# Shaping a nanobody interface against an integrase DNA-binding domain

The target is an integrase DNA-binding domain-containing protein from Orbaceae, possibly just one domain of it: MAIKTTPLTDTQIKSLKATNKDKKYFDGGGLFLLVKSTGVKLWRFKYKKTISNKEILLSFGKYPEISLKQIRTLRDEV

The starting binder is a nanobody of 121 residues: QVQLVESGGGLVQAGGSLRLSCAASGFTDDDYIMHWYRQAPGKEREWVAAIIMIINSIHYADSVKGRFTISRDNAKNTVYLQMNSLKPEDTAVYYCNVTRADIDEDEGFYWGQGTQVTVSA

Predicted structure:
């Protein structure tokens, strides 16, 4: 998936509401927020293993327990 | 079945140290993230630290960086949280938590029962 150039803001995330299906909102660099139809907001990160080039989907936890600032630091440290 | 058992909590004076353990069972691979969270009375649960098991990548919240250290013993399937230079504000119930994306997208979190850490002035 191509890197998104329009990163999220806390204001945008707080305003996101559940729909009838799960939706992904990308922050760039393989990081996205998954907004479940239940309203739960989950941090997900696509990571490519260096040796195999396989993509792994990592689940980091829920917004806002893990803040936008915290998840971006995690993304950059990976 | 996945089970997480925390231990190592207790009462310690400010400036002291404790080592928490999270023994995990029921995993057959390293495709998960192990977190430490804490919750003080009357406050929201706070993320503390994490290790991405498959790549051994370790991360800390700013409030504990430099004082807390994650380590692991793969032979025992155990993750440790070494807590140094403890402060009264570190008083909380500490929880280990495991997340996996490929199994439980809606609820995919495994939690231990928690261990009390009390830091007296």
């Amino acid at each position: 998936m191509a890197i998104k150039t329009t990163p999220l803001t806390d204001t945008q995330i707080k305003s996101l509401k559940a729909t009838n299906k799960d939706k992904k909102y990308f922050d760039g660099g393989g990081l996205f927020l998954l907004v479940k139809s239940t309203g739960v907001k989950l941090w997900r990160f696509k990571y490519k293993k260096t040796i195999s080039n396989k993509e792994i989907l990592l689940s980091f936890g829920k917004y806002p327990e893990i803040s936008l600032k915290q998840i971006r630091t995690l993304r950059d440290e990976v | 079945q996945v089970q997480l058992v925390e231990s190592g909590g207790g009462l310690v004076q400010a400036g002291g140290s404790l080592r928490l353990s999270c023994a995990a069972s029921g995993f057959t691979d390293d495709d998960y993230i192990m977190h430490w969270y804490r919750q003080a009375p009357g406050k929201e649960r706070e993320w503390v630290a994490a290790i991405i098991m498959i790549i051994n990548s370790i991360h800390y919240a700013d409030s504990v960086k430099g004082r807390f250290t994650i380590s692991r013993d793969n032979a025992k399937n155990t993750v440790y949280l070494q807590m140094n230079s403890l402060k009264p504000e570190d008083t909380a119930v500490y929880y280990c938590n495991v997340t996996r994306a490929d199994i439980d997208e809606d609820e995919g979190f495994y939690w231990g029962q928690g261990t009390q850490v009390t830091v007296s002035a």

The site centers on a target strand running from I56 to G61, which offers hydrophobic side chains and backbone groups free to hydrogen bond. The nanobody's three binding loops, CDR1 to CDR3, all meet this strand. CDR2 also reaches a helix bearing target L74 and E77, while the framework rests against target E65 and I66. Numbering is sequential along each chain and follows no antibody scheme.

All structures and outcomes here are computed, and none has been checked by experiment. Each design adds mutations to the template, the best sequence so far. Because mutations come in groups, their individual effects can only be inferred.

## Around the central strand

The first design changes H to N at position 35, S to T at position 57 and F to A at position 109. Binder H35 lies against target F60 and hydrogen bonds to its backbone, binder S57 grazes target V78, and binder F109 covers target L42, G61 and K62.

The predicted effect is negative, so the starting sequence remains the template. Binder N35 hardly reaches target F60, the other new residues find no lasting partner, and binder D106 loses its salt bridge to target K36. Removing two rings probably leaves this surface poorly covered.

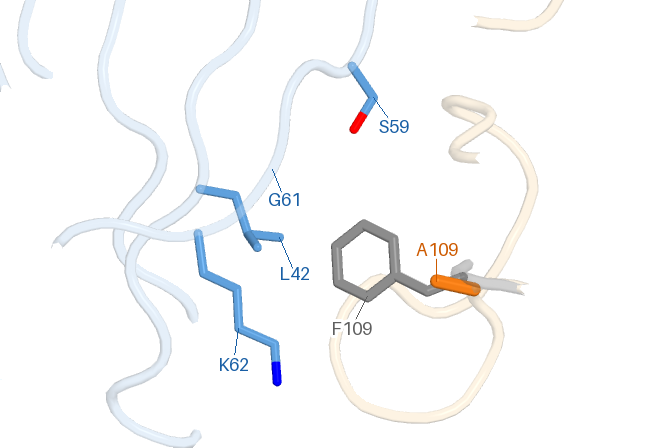
F to A at position 109 near target L42, S59, G61 and K62, with the old side chain gray, the new one orange and target residues blue. Throughout, dashed lines are the polar contacts of just the one model drawn; the text follows the consensus of the predictions, so the two can differ.

Next come I to Y at position 33 and H to I at position 59. Binder I33 rests on target F60, while binder H59 contacts target L74 and hydrogen bonds to target E77.

The calculation strongly disfavors the pair, and it is dropped. No reliable bound arrangement emerges, so there are no new contacts to interpret. Tyrosine may be too bulky beside the strand, but either mutation could be responsible.

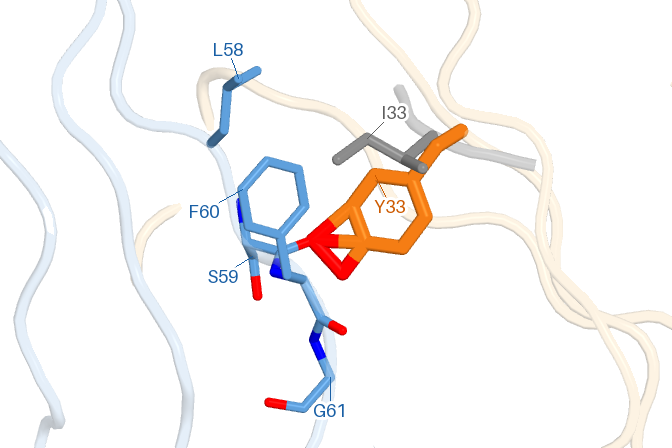
I to Y at position 33, beside target L58, S59, F60 and G61.

In CDR2, a design makes I to P at position 54 and I to R at position 58. The first isoleucine leans on target I56, and the second only brushes target E77.

These mutations are predicted to be harmless but bring no gain, so the template stands. Proline skims target K49, arginine stays at the fringe of target E77, and binder D106 loses its bridge to target K36. Neither isoleucine seems essential.

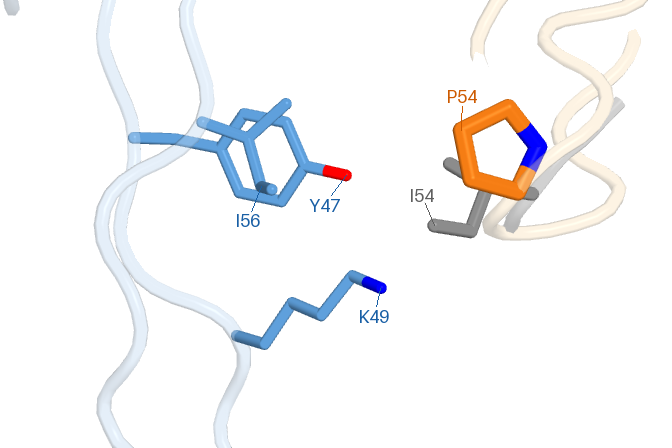
I to P at position 54, with target Y47, K49 and I56.

Another design pairs S to D at position 57 with T to V at position 99. The serine has only glancing contact with target V78, whereas the threonine sits on target S59 and hydrogen bonds to its backbone.

The pair is predicted to be severely damaging and is discarded. The binder cannot be placed with confidence. Valine resembles threonine in shape but lacks its hydroxyl, so a lost hydrogen bond is plausible, though the added negative charge may also matter.

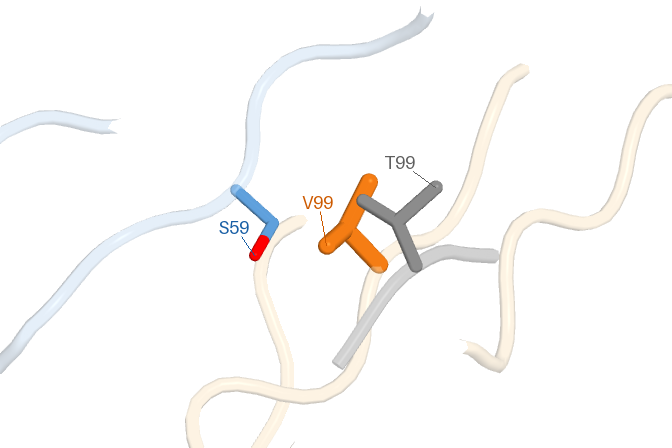
T to V at position 99, next to target S59.

## CDR1 and CDR2 near target I56 and F60

Within CDR1, the mutations are D to E at position 31 and I to A at position 33. The aspartate has no consistent partner, and the isoleucine touches target F60.

This design is predicted to stabilize the complex and becomes the template. Binder E31 forms a salt bridge with target K54 and lies along target I56, probably because its extra methylene extends its reach. Binder A33 just grazes target S59 and may relieve crowding. The gain comes despite lost contacts from binder W47 to target L74 and from binder D106 to target K36.

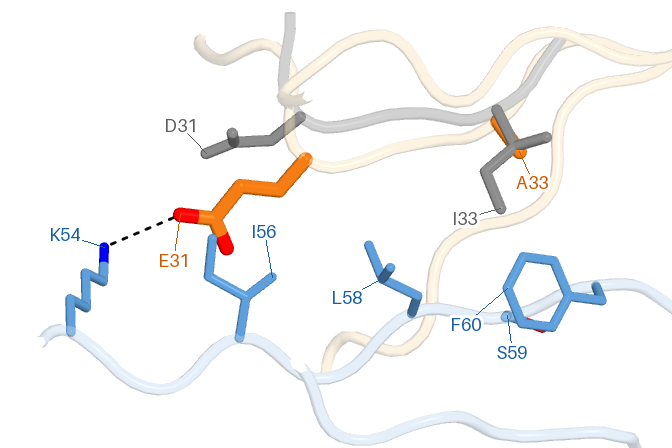
I to A at position 33 and D to E at position 31, with target K54, I56, S59 and F60.

The following design has I to V at position 54 and I to L at position 55. In the template, these isoleucines contact target K49 and I56, and target Y47, respectively.

The calculation favors the change, and both mutations carry forward. Valine keeps the contact with target I56, and leucine keeps the one with target Y47. With no new partner, the contacts do not explain the improvement.

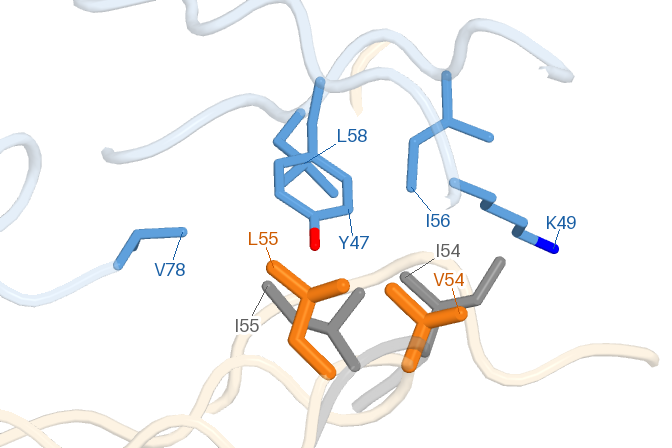
I to V at position 54 and I to L at position 55, among target Y47, K49 and I56.

## CDR3 against target R44 and S59

Three mutations arrive together: A to V at position 33, R to M at position 100 and A to I at position 101. In the current template, binder A33 touches target F60, binder R100 scarcely meets target S59, and binder A101 sits on target L57.

The combination is predicted to be advantageous and is adopted. Binder I101 spans target R44, L57 and S59, suggesting that it fills space alanine left empty. Binder V33 stays on target F60, and the methionine makes no persistent contact. Hydrogen bonds shift too: binder H35 gains one to the target F60 backbone and the binder E105 backbone gains one to target R44, while binder T99 loses its bond to target S59.

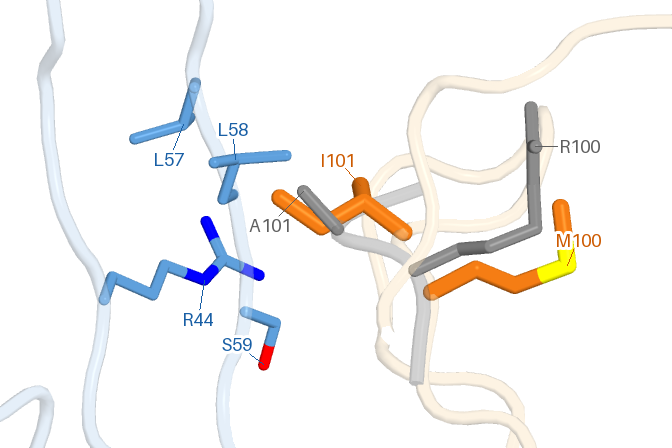
A to I at position 101 and R to M at position 100, near target R44, L57 and S59.

Further along CDR3 come E to G at position 105 and E to D at position 107. Binder E105 bonds to target R44 through its own backbone. Binder E107 contacts target L42 and S59, with a hydrogen bond to that serine and a salt bridge to target R44.

Here the predicted effect is positive, giving a new template. Both replacements preserve those interactions. Meanwhile binder T99 recovers its hydrogen bond, and binder H35 and F109 settle onto target F60 and G61, respectively. A flexible glycine and a shorter acid may let the loop seat more closely.

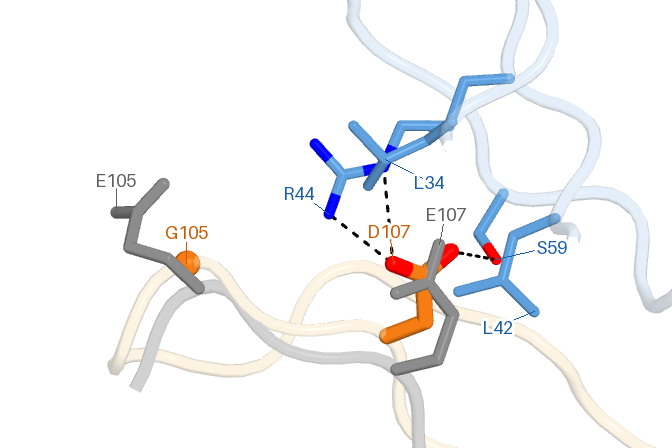
E to D at position 107 and E to G at position 105, with target L42, R44 and S59.

The next design makes I to M at position 101 and D to E at position 107. The isoleucine covers target R44, L57 and S59, and the aspartate engages target L42, R44 and S59.

It is predicted to destabilize the complex and is set aside. Glutamate keeps the aspartate's interactions, but methionine misses target S59, and binder F109 slips off target G61. Longer side chains may fit less snugly here.

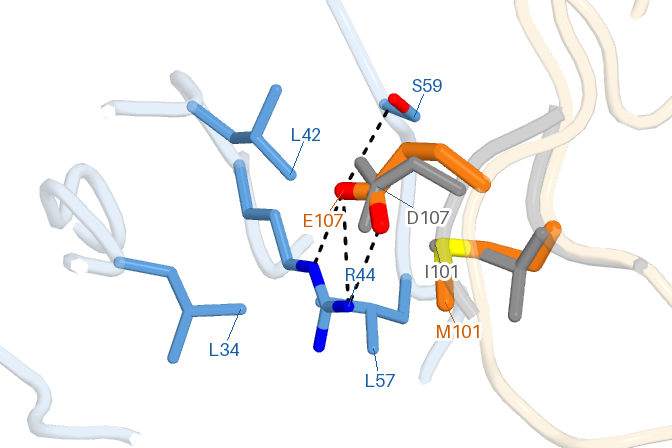
D to E at position 107 and I to M at position 101, with target L42, R44, L57 and S59.

## The packing surface along the strand

One design combines V to I at position 33, H to Y at position 35 and F to Y at position 109. Binder V33 and H35 both contact target F60, the histidine also bonding to its backbone, while binder F109 lies over target L42, G61 and K62.

The predicted effect is strongly negative, and none is kept. The model gives no trustworthy placement of the binder. All three side chains grow, so crowding is a reasonable guess.

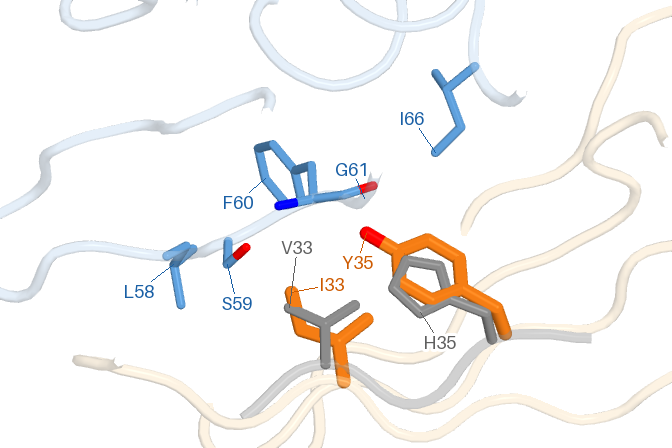
H to Y at position 35 and V to I at position 33, around target S59, F60, G61 and I66.

Another makes E to Y at position 31, I to V at position 101 and F to N at position 109. The glutamate engages target K54 and I56, the isoleucine target R44, L57 and S59, and the phenylalanine target L42, G61 and K62.

Together they are predicted to be harmful, leaving the template unchanged. Tyrosine still touches target I56 but forms no salt bridge, valine retains its partners, and asparagine only brushes target K62. Binder H35 also loses its hydrogen bond, and binder D107 its packing against target S59. The missing charge pair and aromatic cover are likely costs.

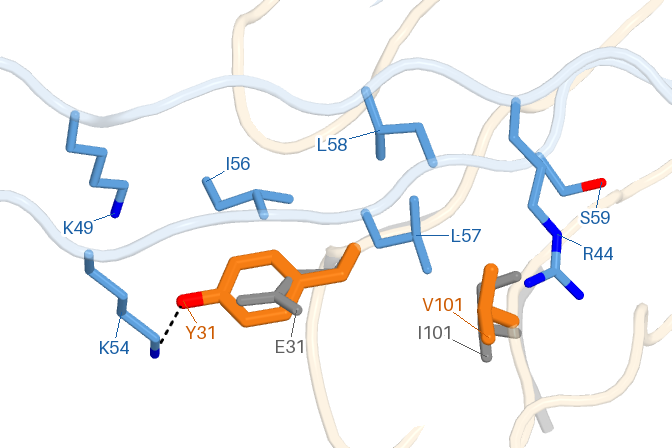
I to V at position 101 and E to Y at position 31, with target R44, K54, I56 and L57.

Then come V to F at position 33 and V to I at position 54, where the valines rest on target F60 and I56, respectively.

This design is heavily disfavored by the calculation and is not retained. Phenylalanine reaches target L58, S59, F60 and L74, while isoleucine hardly meets target K49 and I56. However, binder I52 loses target L58 and F60, and binder T99 loses its bond to the strand. The large ring appears to win contacts by displacing its neighbors.

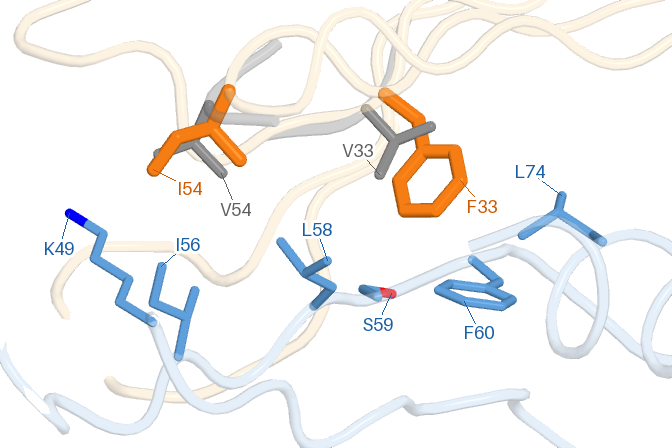
V to F at position 33 and V to I at position 54, among target I56, L58, F60 and L74.

## The helix and the strand edge

A further design has H to I at position 59 and G to D at position 105. The histidine contacts target L74 and hydrogen bonds to target E77, and the glycine's backbone bonds to target R44.

The mutations are predicted to be damaging, so the template holds. Aspartate preserves the backbone bond. Isoleucine lies against target T73, L74 and E77, but its side chain cannot hydrogen bond, and binder K65 loses its salt bridge to target E77. New packing of binder I52 and L55 against target L74 and V78 apparently does not compensate.

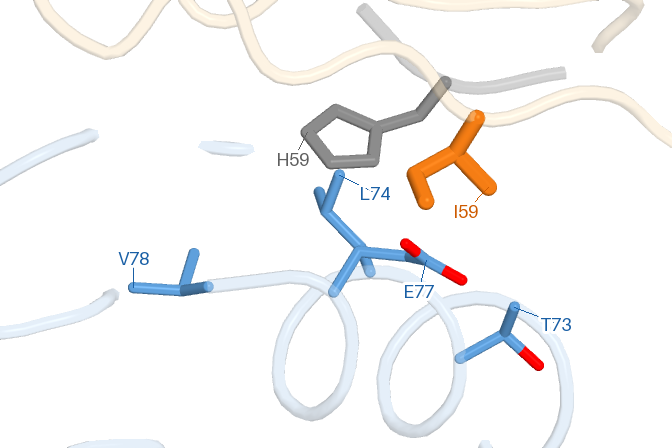
H to I at position 59, facing target T73, L74, E77 and V78.

H to M at position 59 is then paired with I to W at position 101. The old residues touch target L74 and E77, and target R44, L57 and S59, respectively.

The pair is predicted to destabilize the complex greatly and is rejected. Methionine meets target Q70 and L74, while tryptophan adds target L58 and a hydrogen bond to the target L57 backbone. Yet binder K65 loses its salt bridge, binder G105 its bond to target R44, and binder T99 its packing on target S59. Tryptophan may push CDR3 out of place while target E77 goes without its polar partners.

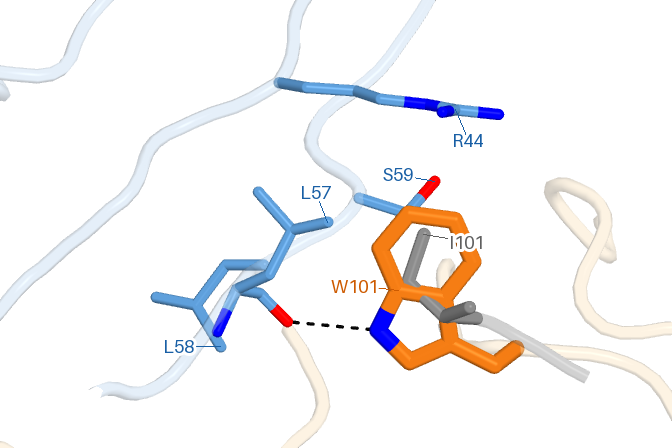
I to W at position 101, against target R44, L57, L58 and S59.

The next mutations are V to T at position 54, S to G at position 57 and T to I at position 99. Valine contacts target I56, serine skims target V78, and threonine touches target F60 and bonds to the target S59 backbone.

They are predicted to be very harmful and go no further. Binder T54 hydrogen bonds to target Y47, glycine has no stable contact, and binder I99 touches target S59 without the hydrogen bond. Among other shifts, binder K65 loses its salt bridge. As with valine earlier, losing the hydroxyl at position 99 is a plausible cause, though both designs also alter binder S57.

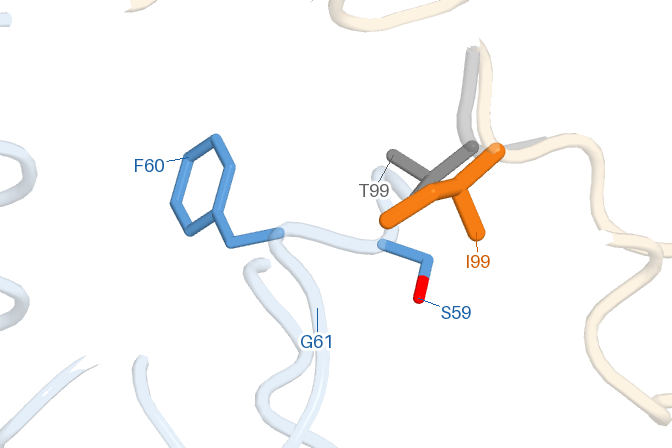
T to I at position 99, beside target S59, F60 and G61.

Another design joins V to I at position 33, H to Y at position 59 and I to V at position 101. The template residues contact, in order, target F60, target L74 and E77, and target R44, L57 and S59.

The calculation disfavors it by a wide margin. Isoleucine still meets target F60, but binder T99 no longer does, and valine misses target S59. Tyrosine keeps the helix packing, yet target E77 loses both its hydrogen bond and its bridge to binder K65. These losses probably add up.

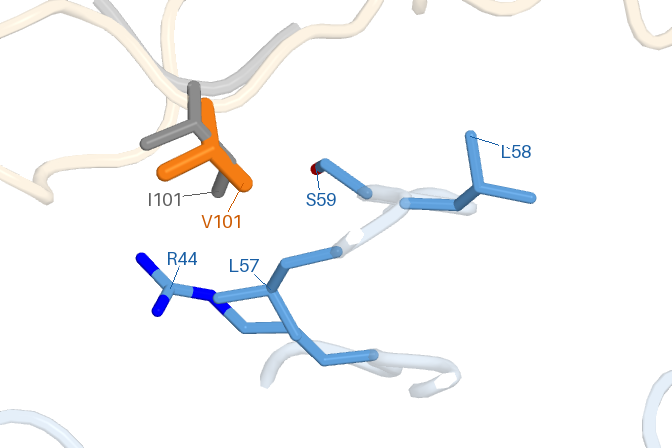
I to V at position 101, near target R44, L57, L58 and S59.

## The whole interface

The best design is the template that acquired G105 and D107, and its confidently modelled interface is predicted to be far better than the starting one: QVQLVESGGGLVQAGGSLRLSCAASGFTDDEYVMHWYRQAPGKEREWVAAIIMVLNSIHYADSVKGRFTISRDNAKNTVYLQMNSLKPEDTAVYYCNVTMIDIDGDDGFYWGQGTQVTVSA

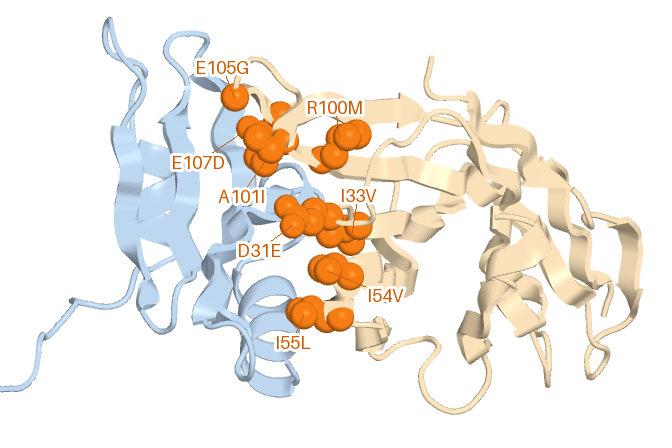
The final complex, with the target pale blue, the binder pale orange and side chains that differ from the start as orange spheres.

The predictions favor a binder that hydrogen bonds to the target's central strand through H35 and T99 and surrounds those bonds with well-fitted hydrophobic groups. That means a compact valine at 33, isoleucines at 52 and 101, and phenylalanine at 109, with binder V54 and L55 at the rim.

Around this core, the favored designs pair charges: binder E31 with target K54, binder D107 with target R44, binder R45 with target E65, and binder K65 with target E77. Binder H59 adds a hydrogen bond to that same E77, and glycine suffices at binder position 105, where the backbone makes the contact.

Although no mutation is tested alone, the predictions argue against aromatic bulk at binder positions 33 and 101, nonpolar replacements at 99, small residues at 109, and replacing the histidine at 35 or 59. Extra contacts are not favored when they come at the expense of the polar interactions along the strand and helix.